The binder covers a patch of a bacterial DNA-binding helix-turn-helix protein where helices and their adjoining loops present hydrophobic side chains, arginines, glutamines and exposed backbone. The binder is a 124-residue nanobody (VHH) that reaches this surface with its three CDR loops.

Target sequence: MVTETTRSLKLRDIRKIARFTQEQVAGILGVSTPTYIKLEKNPELLTIEDARRLAQLFNVSVTQIFFDEKL

Starting nanobody: QVQLQESGGGLVQTGGSLRLSCKASGRTTWVVAMAWSRQAPGKQREFVASITTIPGDIYYSGSVKGRFTVSRDNAKETVYLQMNDLKPEDSAVYYCAAGEGVFGVEDLSNFNYWGRGTQVTVSS

Structure prediction before any mutation:
Amino acid sequence: MVTETTRSLKLRDIRKIARFTQEQVAGILGVSTPTYIKLEKNPELLTIEDARRLAQLFNVSVTQIFFDEKL
Amino acid sequence: QVQLQESGGGLVQTGGSLRLSCKASGRTTWVVAMAWSRQAPGKQREFVASITTIPGDIYYSGSVKGRFTVSRDNAKETVYLQMNDLKPEDSAVYYCAAGEGVFGVEDLSNFNYWGRGTQVTVSS
Repeated sequence: MVTETTRSLKLRDIRKIARFTQEQVAGILGVSTPTYIKLEKNPELLTIEDARRLAQLFNVSVTQIFFDEKL
Repeated sequence: QVQLQESGGGLVQTGGSLRLSCKASGRTTWVVAMAWSRQAPGKQREFVASITTIPGDIYYSGSVKGRFTVSRDNAKETVYLQMNDLKPEDSAVYYCAAGEGVFGVEDLSNFNYWGRGTQVTVSS
């Protein structure tokens, strides 16, 4: 059983595991840092293209990028 | 859409050194990892070394650790492989690879772009 160990990580957690700053990810996406910060907190606002880039960058699924854990 | 050009291969005696270069060109803004692999005749391609642009992690296969050094020059979009204390078993075609993700960079299947290779031959 791996269900409990597959809990979704937030985009913020994925970024920190990869040791990227918000500024660095913003640069990869070609957006301003404040824009990326907003998108990180509200992943549902990501374009499909940006979500696919983040999924590729961090080797996770697009579904994991979009499904944010509400805390 | 990313092209990779290896250079620096050649013939060298056992115990010698070579420095390989790999220049990336094209749509390189998404390249965040580069790797070296090698393939000897009749053998499967094997991982040699990799480096990520961010955060700059470096990995080596056990067979080359301590003898080979991977490095990169971000301004030139170039990765290097300094190979010291070369042995006949290091003889192979060396391939450069580039990837768009920063995890699993010791797994060659995670690399999207590949160069044509450069021959390294280490004589006895």

All structures and all shifts in binding described here come from computation, and none has been checked by experiment. Residues are numbered sequentially along each chain, not by an antibody scheme. Every mutation is in the nanobody, and each candidate is built on and compared with the current lead, which at first is the starting design.

## Candidate 1: Pro55Gln

Pro55Gln, in CDR2, is expected to enhance affinity. Proline only rests against the target's Arg19. Glutamine keeps that contact, hydrogen-bonds to the Arg19 backbone and extends to the target's Phe20, while the neighbouring nanobody residue Ile54 picks up the target's Ile28. A longer side chain with a neutral amide probably suits this loop, which offers both backbone polar groups and an aromatic ring. This candidate becomes the current lead.

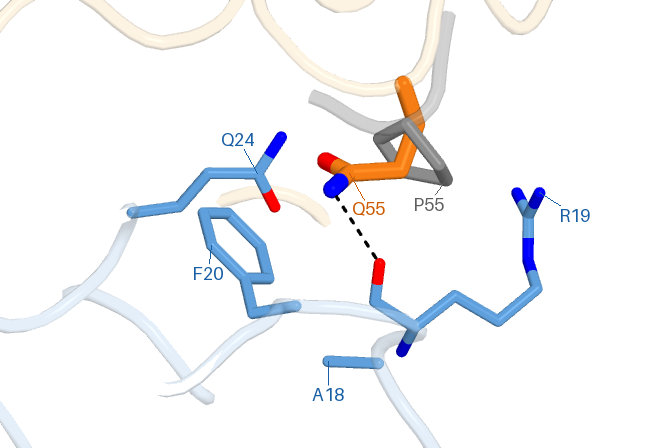
Pro55Gln beside target Ala18, Arg19, Phe20 and Gln24, with the old side chain in gray, the new one in orange and target residues in blue. In every panel, a dashed line is a polar contact in that particular model; only those that persist from model to model count as bonds in the text.

## Candidate 2: Gly101Glu and Phe103Ser

Together, the CDR3 mutations Gly101Glu and Phe103Ser are expected to reduce affinity sharply. In the current lead, Gly101 just grazes the target's Gln56 and Leu57, and Phe103 lies against the target's Met1, Ile17, Ala18, Phe58 and Asn59. The candidate has no reliably modelled binding position, so its contacts cannot be read. Losing a large ring and adding a charge close to the target could each be costly. Neither mutation is kept.

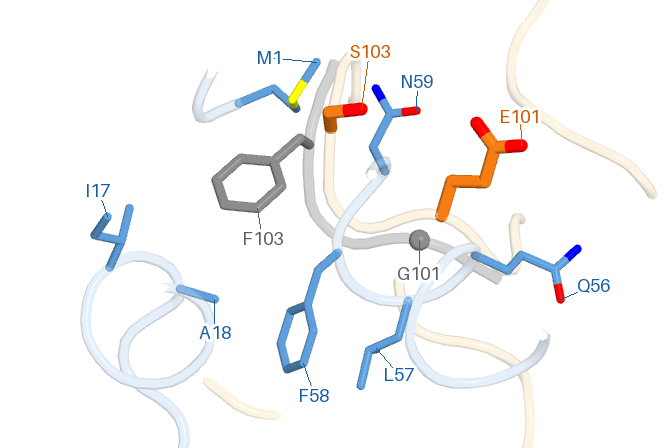
Gly101Glu and Phe103Ser superimposed on the earlier design's pose, near target Met1, Ile17, Ala18, Gln56, Leu57, Phe58 and Asn59.

## Candidate 3: Glu100Met and Phe103Tyr

With Glu100Met and Phe103Tyr, both in CDR3, affinity is expected to rise. Position 100 keeps its backbone hydrogen bond to the target's Arg53. Methionine gives up glutamate's hydrogen bond to the target's Gln56, but lies along both Gln56 and Arg53, whose aliphatic stems can partner a nonpolar side chain. Tyr103 stays against the target's Ala18, Phe58 and Asn59, though no longer Met1 or Ile17.

Elsewhere in the nanobody, Gln55 moves its hydrogen bond from the backbone of target Arg19 to that of Ala18, and Trp30 stops leaning on target Arg53. The gain cannot be assigned to either mutation alone, and both pass into the current lead.

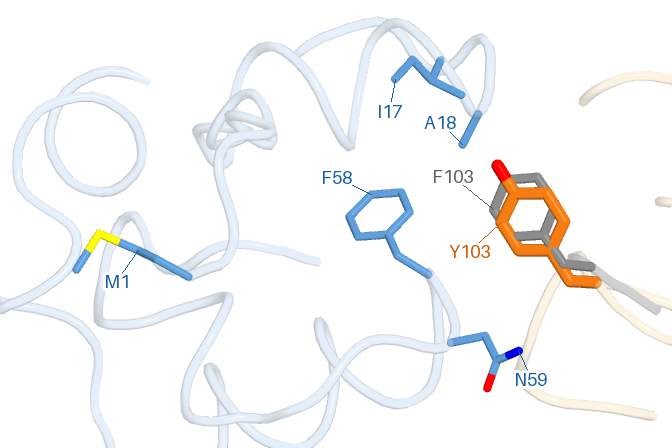
Phe103Tyr with target Met1, Ile17, Ala18, Phe58 and Asn59.

## Candidate 4: Thr29Ile and Val32Leu

Thr29Ile and Val32Leu, in CDR1, are expected to bring a large drop in affinity. Beforehand, Thr29 brushes the target's Gly27 and Ile28, and Val32 sits against the target's Leu57. Afterwards, the nanobody cannot be placed on the target with confidence. Both side chains grow, so crowding is possible, but there are no dependable contacts to show it. The current lead stands.

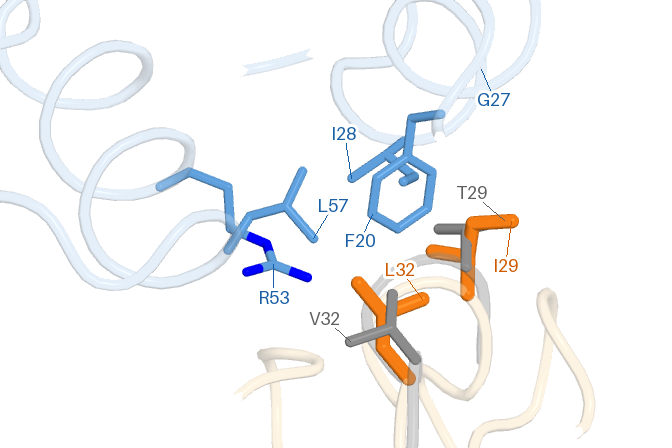
Thr29Ile and Val32Leu near target Phe20, Gly27, Ile28, Arg53 and Leu57.

## Candidate 5: Val102Phe

Val102Phe, in CDR3, is expected to reduce affinity greatly. Valine nestles against the target's Phe20 while its main chain hydrogen-bonds to the main chain of the target's Leu57. Phenylalanine touches more of the target, reaching Ala18, Phe20 and Phe58, but that bond disappears. The ring probably needs more room than the site allows and pushes the loop out of alignment. Val102 stays.

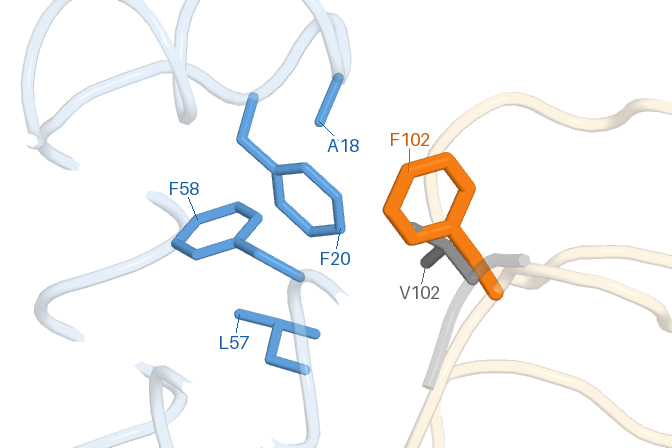
Val102Phe among target Ala18, Phe20, Leu57 and Phe58.

## Candidate 6: Thr29Ile

On its own, Thr29Ile in CDR1 is expected to leave affinity about the same. Isoleucine makes fuller contact with the target's Gly27 and Ile28 than threonine does, yet this apparently adds little, and the mutation is not adopted. Because it is harmless here, the loss in candidate 4 points to Val32Leu, either alone or through the combination.

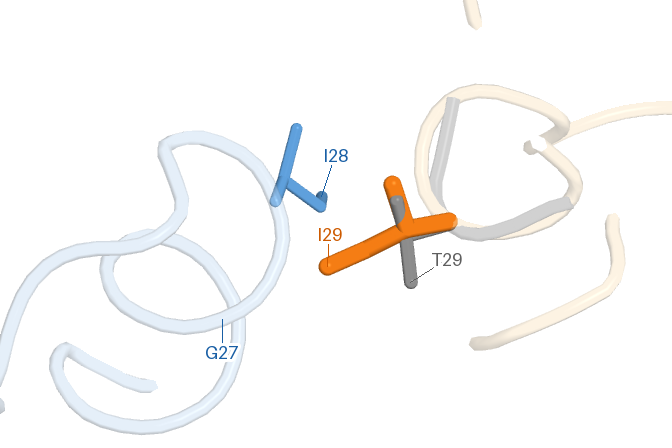
Thr29Ile next to target Gly27 and Ile28.

## Candidate 7: Gln55Leu and Tyr103Phe

Pairing Gln55Leu in CDR2 with Tyr103Phe in CDR3 is expected to reduce affinity substantially. Leucine still lies against the target's Arg19 and Phe20, but has no amide to bond with the backbone of the target's Ala18. Phe103 keeps tyrosine's partners on the target and adds Ile17. Each mutation removes a polar group while preserving packing, which suggests that nonpolar contact alone is not enough, although their shares cannot be separated. Both are dropped.

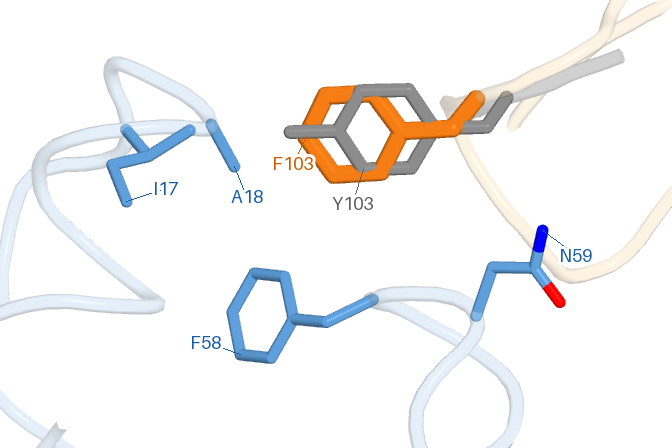
Tyr103Phe with target Ile17, Ala18, Phe58 and Asn59.

## Candidate 8: Gly101Ser

No real change in affinity is expected from Gly101Ser in CDR3. Where glycine hardly meets the target, serine hydrogen-bonds to the backbone of the target's Gln56 and Leu57. The benefit may be cancelled by the cost of stripping water from these groups, or by the loss of glycine's conformational freedom. The current lead keeps Gly101.

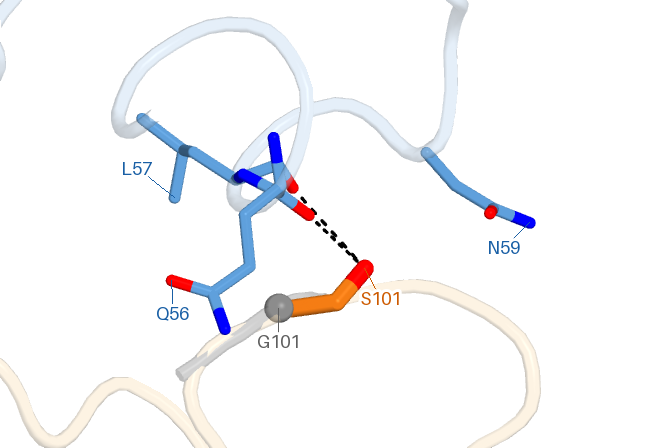
Gly101Ser near target Gln56, Leu57 and Asn59.

## Candidate 9: Tyr103Ser

Tyr103Ser, in CDR3, is expected to reduce affinity. Tyrosine spans the target's Ala18, Phe58 and Asn59, whereas serine reaches only Asn59. Both carry a hydroxyl, so the likely loss is the ring that covers the hydrophobic Ala18 and Phe58. This mutation may also account for part of the result in candidate 2. Tyr103 is retained.

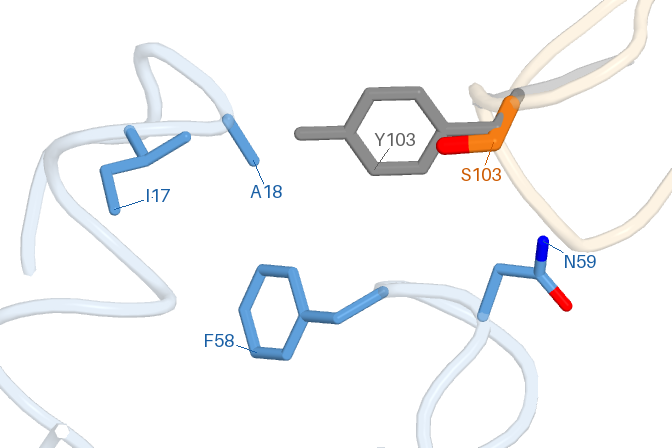
Tyr103Ser with target Ile17, Ala18, Phe58 and Asn59.

## Candidate 10: Gln55Lys

For Gln55Lys in CDR2, a steep fall in affinity is expected. Lysine hydrogen-bonds to the backbone of the target's Arg19 in place of Ala18 and loses the target's Phe20. The nanobody's Asp57 also loses its salt bridge to Arg19, and a new contact between its Val32 and the target's Ile28 does not compensate. A positive charge beside Arg19 plausibly repels the arginine or competes with it for Asp57. Gln55 remains.

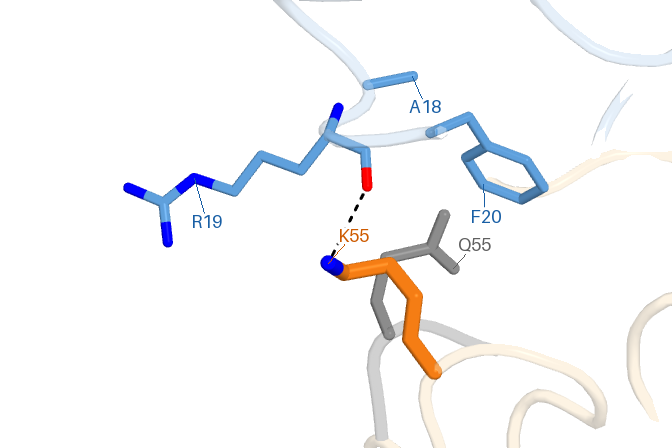
Gln55Lys beside target Ala18, Arg19 and Phe20.

## Candidate 11: Ile54Val and Val102Thr

Ile54Val in CDR2 and Val102Thr in CDR3 are together expected to reduce affinity markedly. Val54 keeps isoleucine's contacts with the target's Phe20 and Gln24. Thr102, however, only skims the target's Ala18, Phe20 and Leu57, without valine's close packing or its main-chain bond to Leu57. The nanobody's Val32 gains target Ile28, and its Gln55 gains a bond to the target's Arg19 backbone.

Threonine has nearly valine's shape, so its hydroxyl may be unwelcome in this hydrophobic spot, though the shorter residue at 54 could also contribute. The current lead is unchanged.

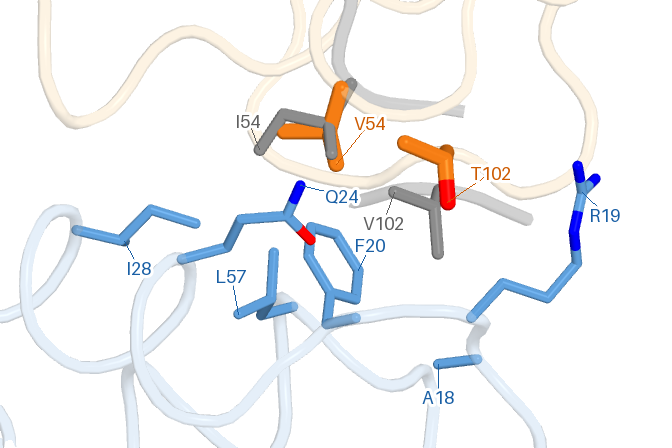
Ile54Val and Val102Thr with target Ala18, Arg19, Phe20, Gln24, Ile28 and Leu57.

## Candidate 12: Trp30Leu and Ile54Tyr

The combination of Trp30Leu in CDR1 and Ile54Tyr in CDR2 is expected to enhance affinity. Position 30 holds the target's Arg53 through a backbone hydrogen bond, which leucine preserves. Tyr54 covers the target's Phe20 and Gln24 and also reaches Ile28, which isoleucine misses in the design it is compared with. A broad ring may fit this partly hydrophobic surface better, but neither mutation is tested alone. Both are carried forward into the current lead.

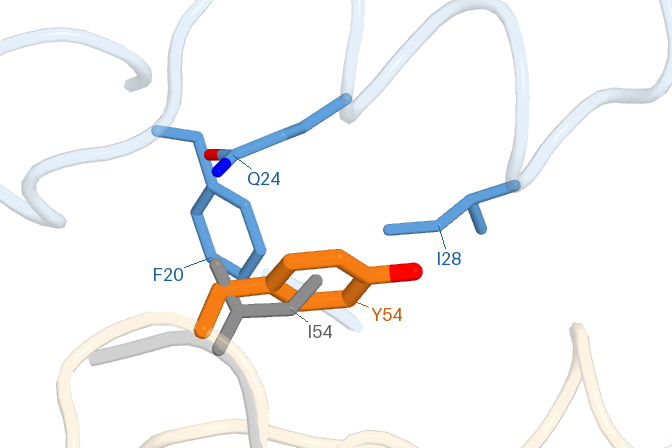
Ile54Tyr against target Phe20, Gln24 and Ile28.

## Candidate 13: Leu30Glu and Asp57Gln

Leu30Glu in CDR1 with Asp57Gln in CDR2 is expected to reduce affinity by a wide margin. Glu30 keeps the backbone hydrogen bond to the target's Arg53 but forms no salt bridge with it. The nanobody's neutral Gln57 scarcely reaches the target's Arg19, with which aspartate had formed an ion pair. That pair is also missing in candidate 10, making its loss the likelier cause, although Glu30 may play a part. Neither mutation is retained.

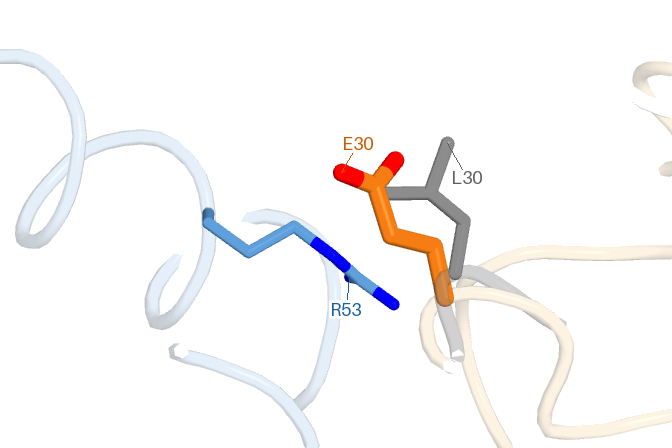
Leu30Glu near target Arg53.

## Candidate 14: Tyr54Ile and Met100Gln

Lower affinity is expected with Tyr54Ile in CDR2 and Met100Gln in CDR3. Ile54 here touches the same target residues as tyrosine, including Ile28, so reaching Ile28 cannot by itself explain a preference for the ring. Gln100 keeps the backbone bond to the target's Arg53 and hydrogen-bonds to the target's Gln56, but loses methionine's packing along Arg53. The nanobody's Gln55 shifts its bond from target Ala18 to Arg19. Less nonpolar coverage at either mutated position could be responsible. Tyr54 and Met100 stay.

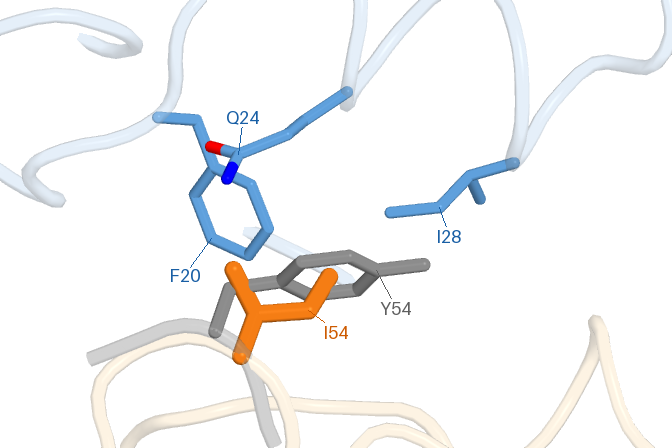
Tyr54Ile against target Phe20, Gln24 and Ile28.

## Candidate 15: Gly101Asp

Gly101Asp, in CDR3, is expected to reduce affinity severely. Aspartate presses against the target's Leu57, which glycine only grazes, and the nanobody's Val102 loses its main-chain bond to that residue. The target's Phe20 gains the nanobody's Val32 as a neighbour but loses Gln55, which now bonds to the target's Arg19 backbone. A carboxylate probably fits poorly beside a leucine and backbone carbonyls. This reading agrees with the tolerance of serine and with the result for glutamate in candidate 2. The mutation is discarded.

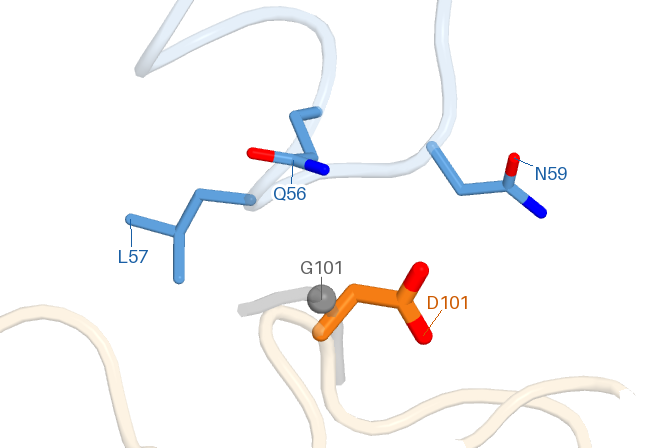
Gly101Asp near target Gln56, Leu57 and Asn59.

## Candidate 16: Gly101Ser and Tyr103Phe

Combining Gly101Ser and Tyr103Phe in CDR3 is expected to reduce affinity. Ser101 hydrogen-bonds to the backbone of the target's Gln56, and Phe103 keeps tyrosine's contacts with the target's Ala18, Phe58 and Asn59. The nanobody's Gln55 gains a bond to the target's Arg19 backbone, but its Val102 again loses the bond to target Leu57. Serine alone is neutral in an earlier lead, which suggests that Tyr103Phe or the pairing is responsible. Neither is taken up.

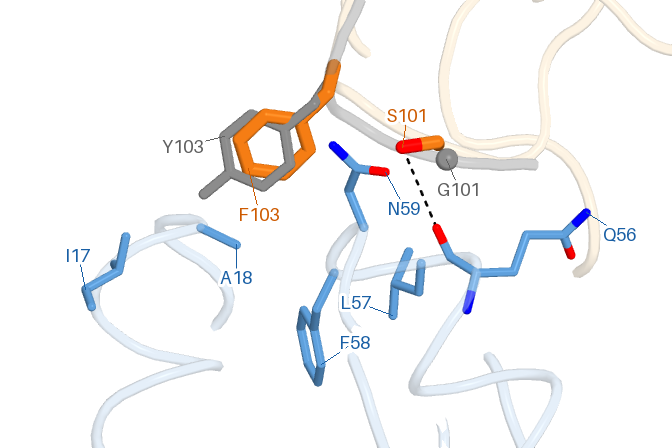
Gly101Ser and Tyr103Phe with target Ile17, Ala18, Gln56, Leu57, Phe58 and Asn59.

## Candidate 17: Tyr103Phe and Asn112Met

Tyr103Phe and Asn112Met, both in CDR3, are expected to reduce affinity strongly. Position 103 still meets the target's Ala18, Phe58 and Asn59, and position 112 stays at the fringe of the target's Gln56. The contacts do not explain this result. Every candidate that returns Tyr103 to phenylalanine fares worse, hinting that the hydroxyl matters, but each also carries another mutation. The current lead is kept.

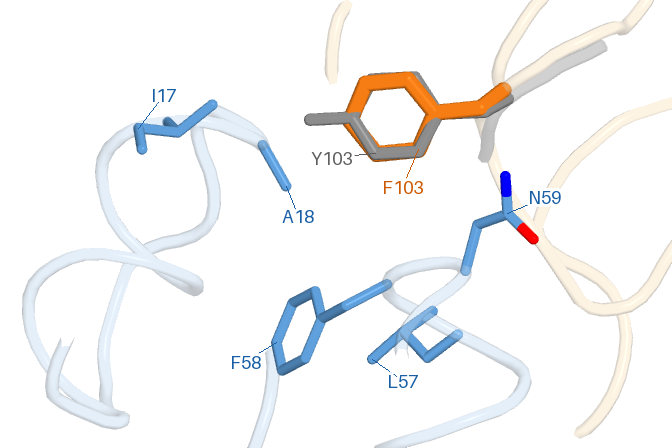
Tyr103Phe with target Ile17, Ala18, Leu57, Phe58 and Asn59.

## The final design

The best design overall is candidate 12, which carries Trp30Leu, Ile54Tyr, Pro55Gln, Glu100Met and Phe103Tyr. Its interface is modelled with confidence, and its affinity is expected to be far higher than that of the starting nanobody.

Final sequence: QVQLQESGGGLVQTGGSLRLSCKASGRTTLVVAMAWSRQAPGKQREFVASITTYQGDIYYSGSVKGRFTVSRDNAKETVYLQMNDLKPEDSAVYYCAAGMGVYGVEDLSNFNYWGRGTQVTVSS

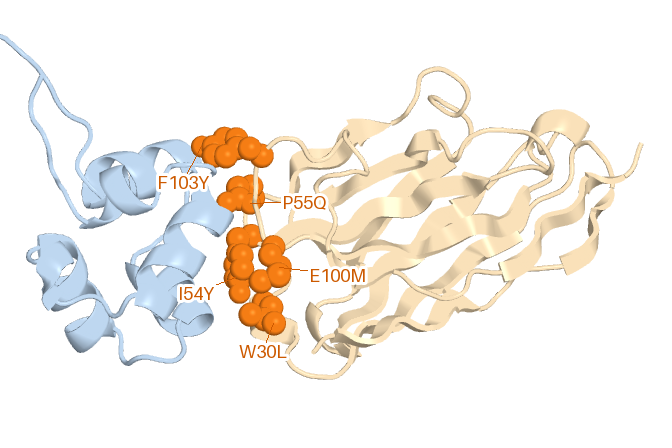
The final complex, with the target in pale blue, the nanobody in pale orange and side chains that differ from the start as orange spheres.

## What this target wants from a binder

In CDR3, the predictions favor a compact hydrophobic valine at 102, set against the target's Phe20 with its main chain bonded to the target's Leu57. Position 101 should stay small and uncharged. Position 103 needs a ring over the target's Ala18 and Phe58, with tyrosine apparently preferred. At 100, the favored designs lay methionine along the target's Arg53 and Gln56, although its contribution is never isolated.

In CDR2, the predictions favor neutral glutamine at 55 to bond with the target's backbone around Ala18 and Arg19, and aspartate at 57 to pair with Arg19. Tyr54 over the target's Phe20, Gln24 and Ile28 is favored in combination with Leu30. In CDR1, position 30 holds the target's Arg53 through its backbone, and Val32 against the target's Leu57 appears best left alone.

The predictions argue against bulk at 102 and probably at 32, a polar side chain at 102, acidic residues at 101, positive charge at 55 and loss of the charge at 57. Extra contacts, such as those of Ile29 or Ser101, bring no expected gain in affinity by themselves.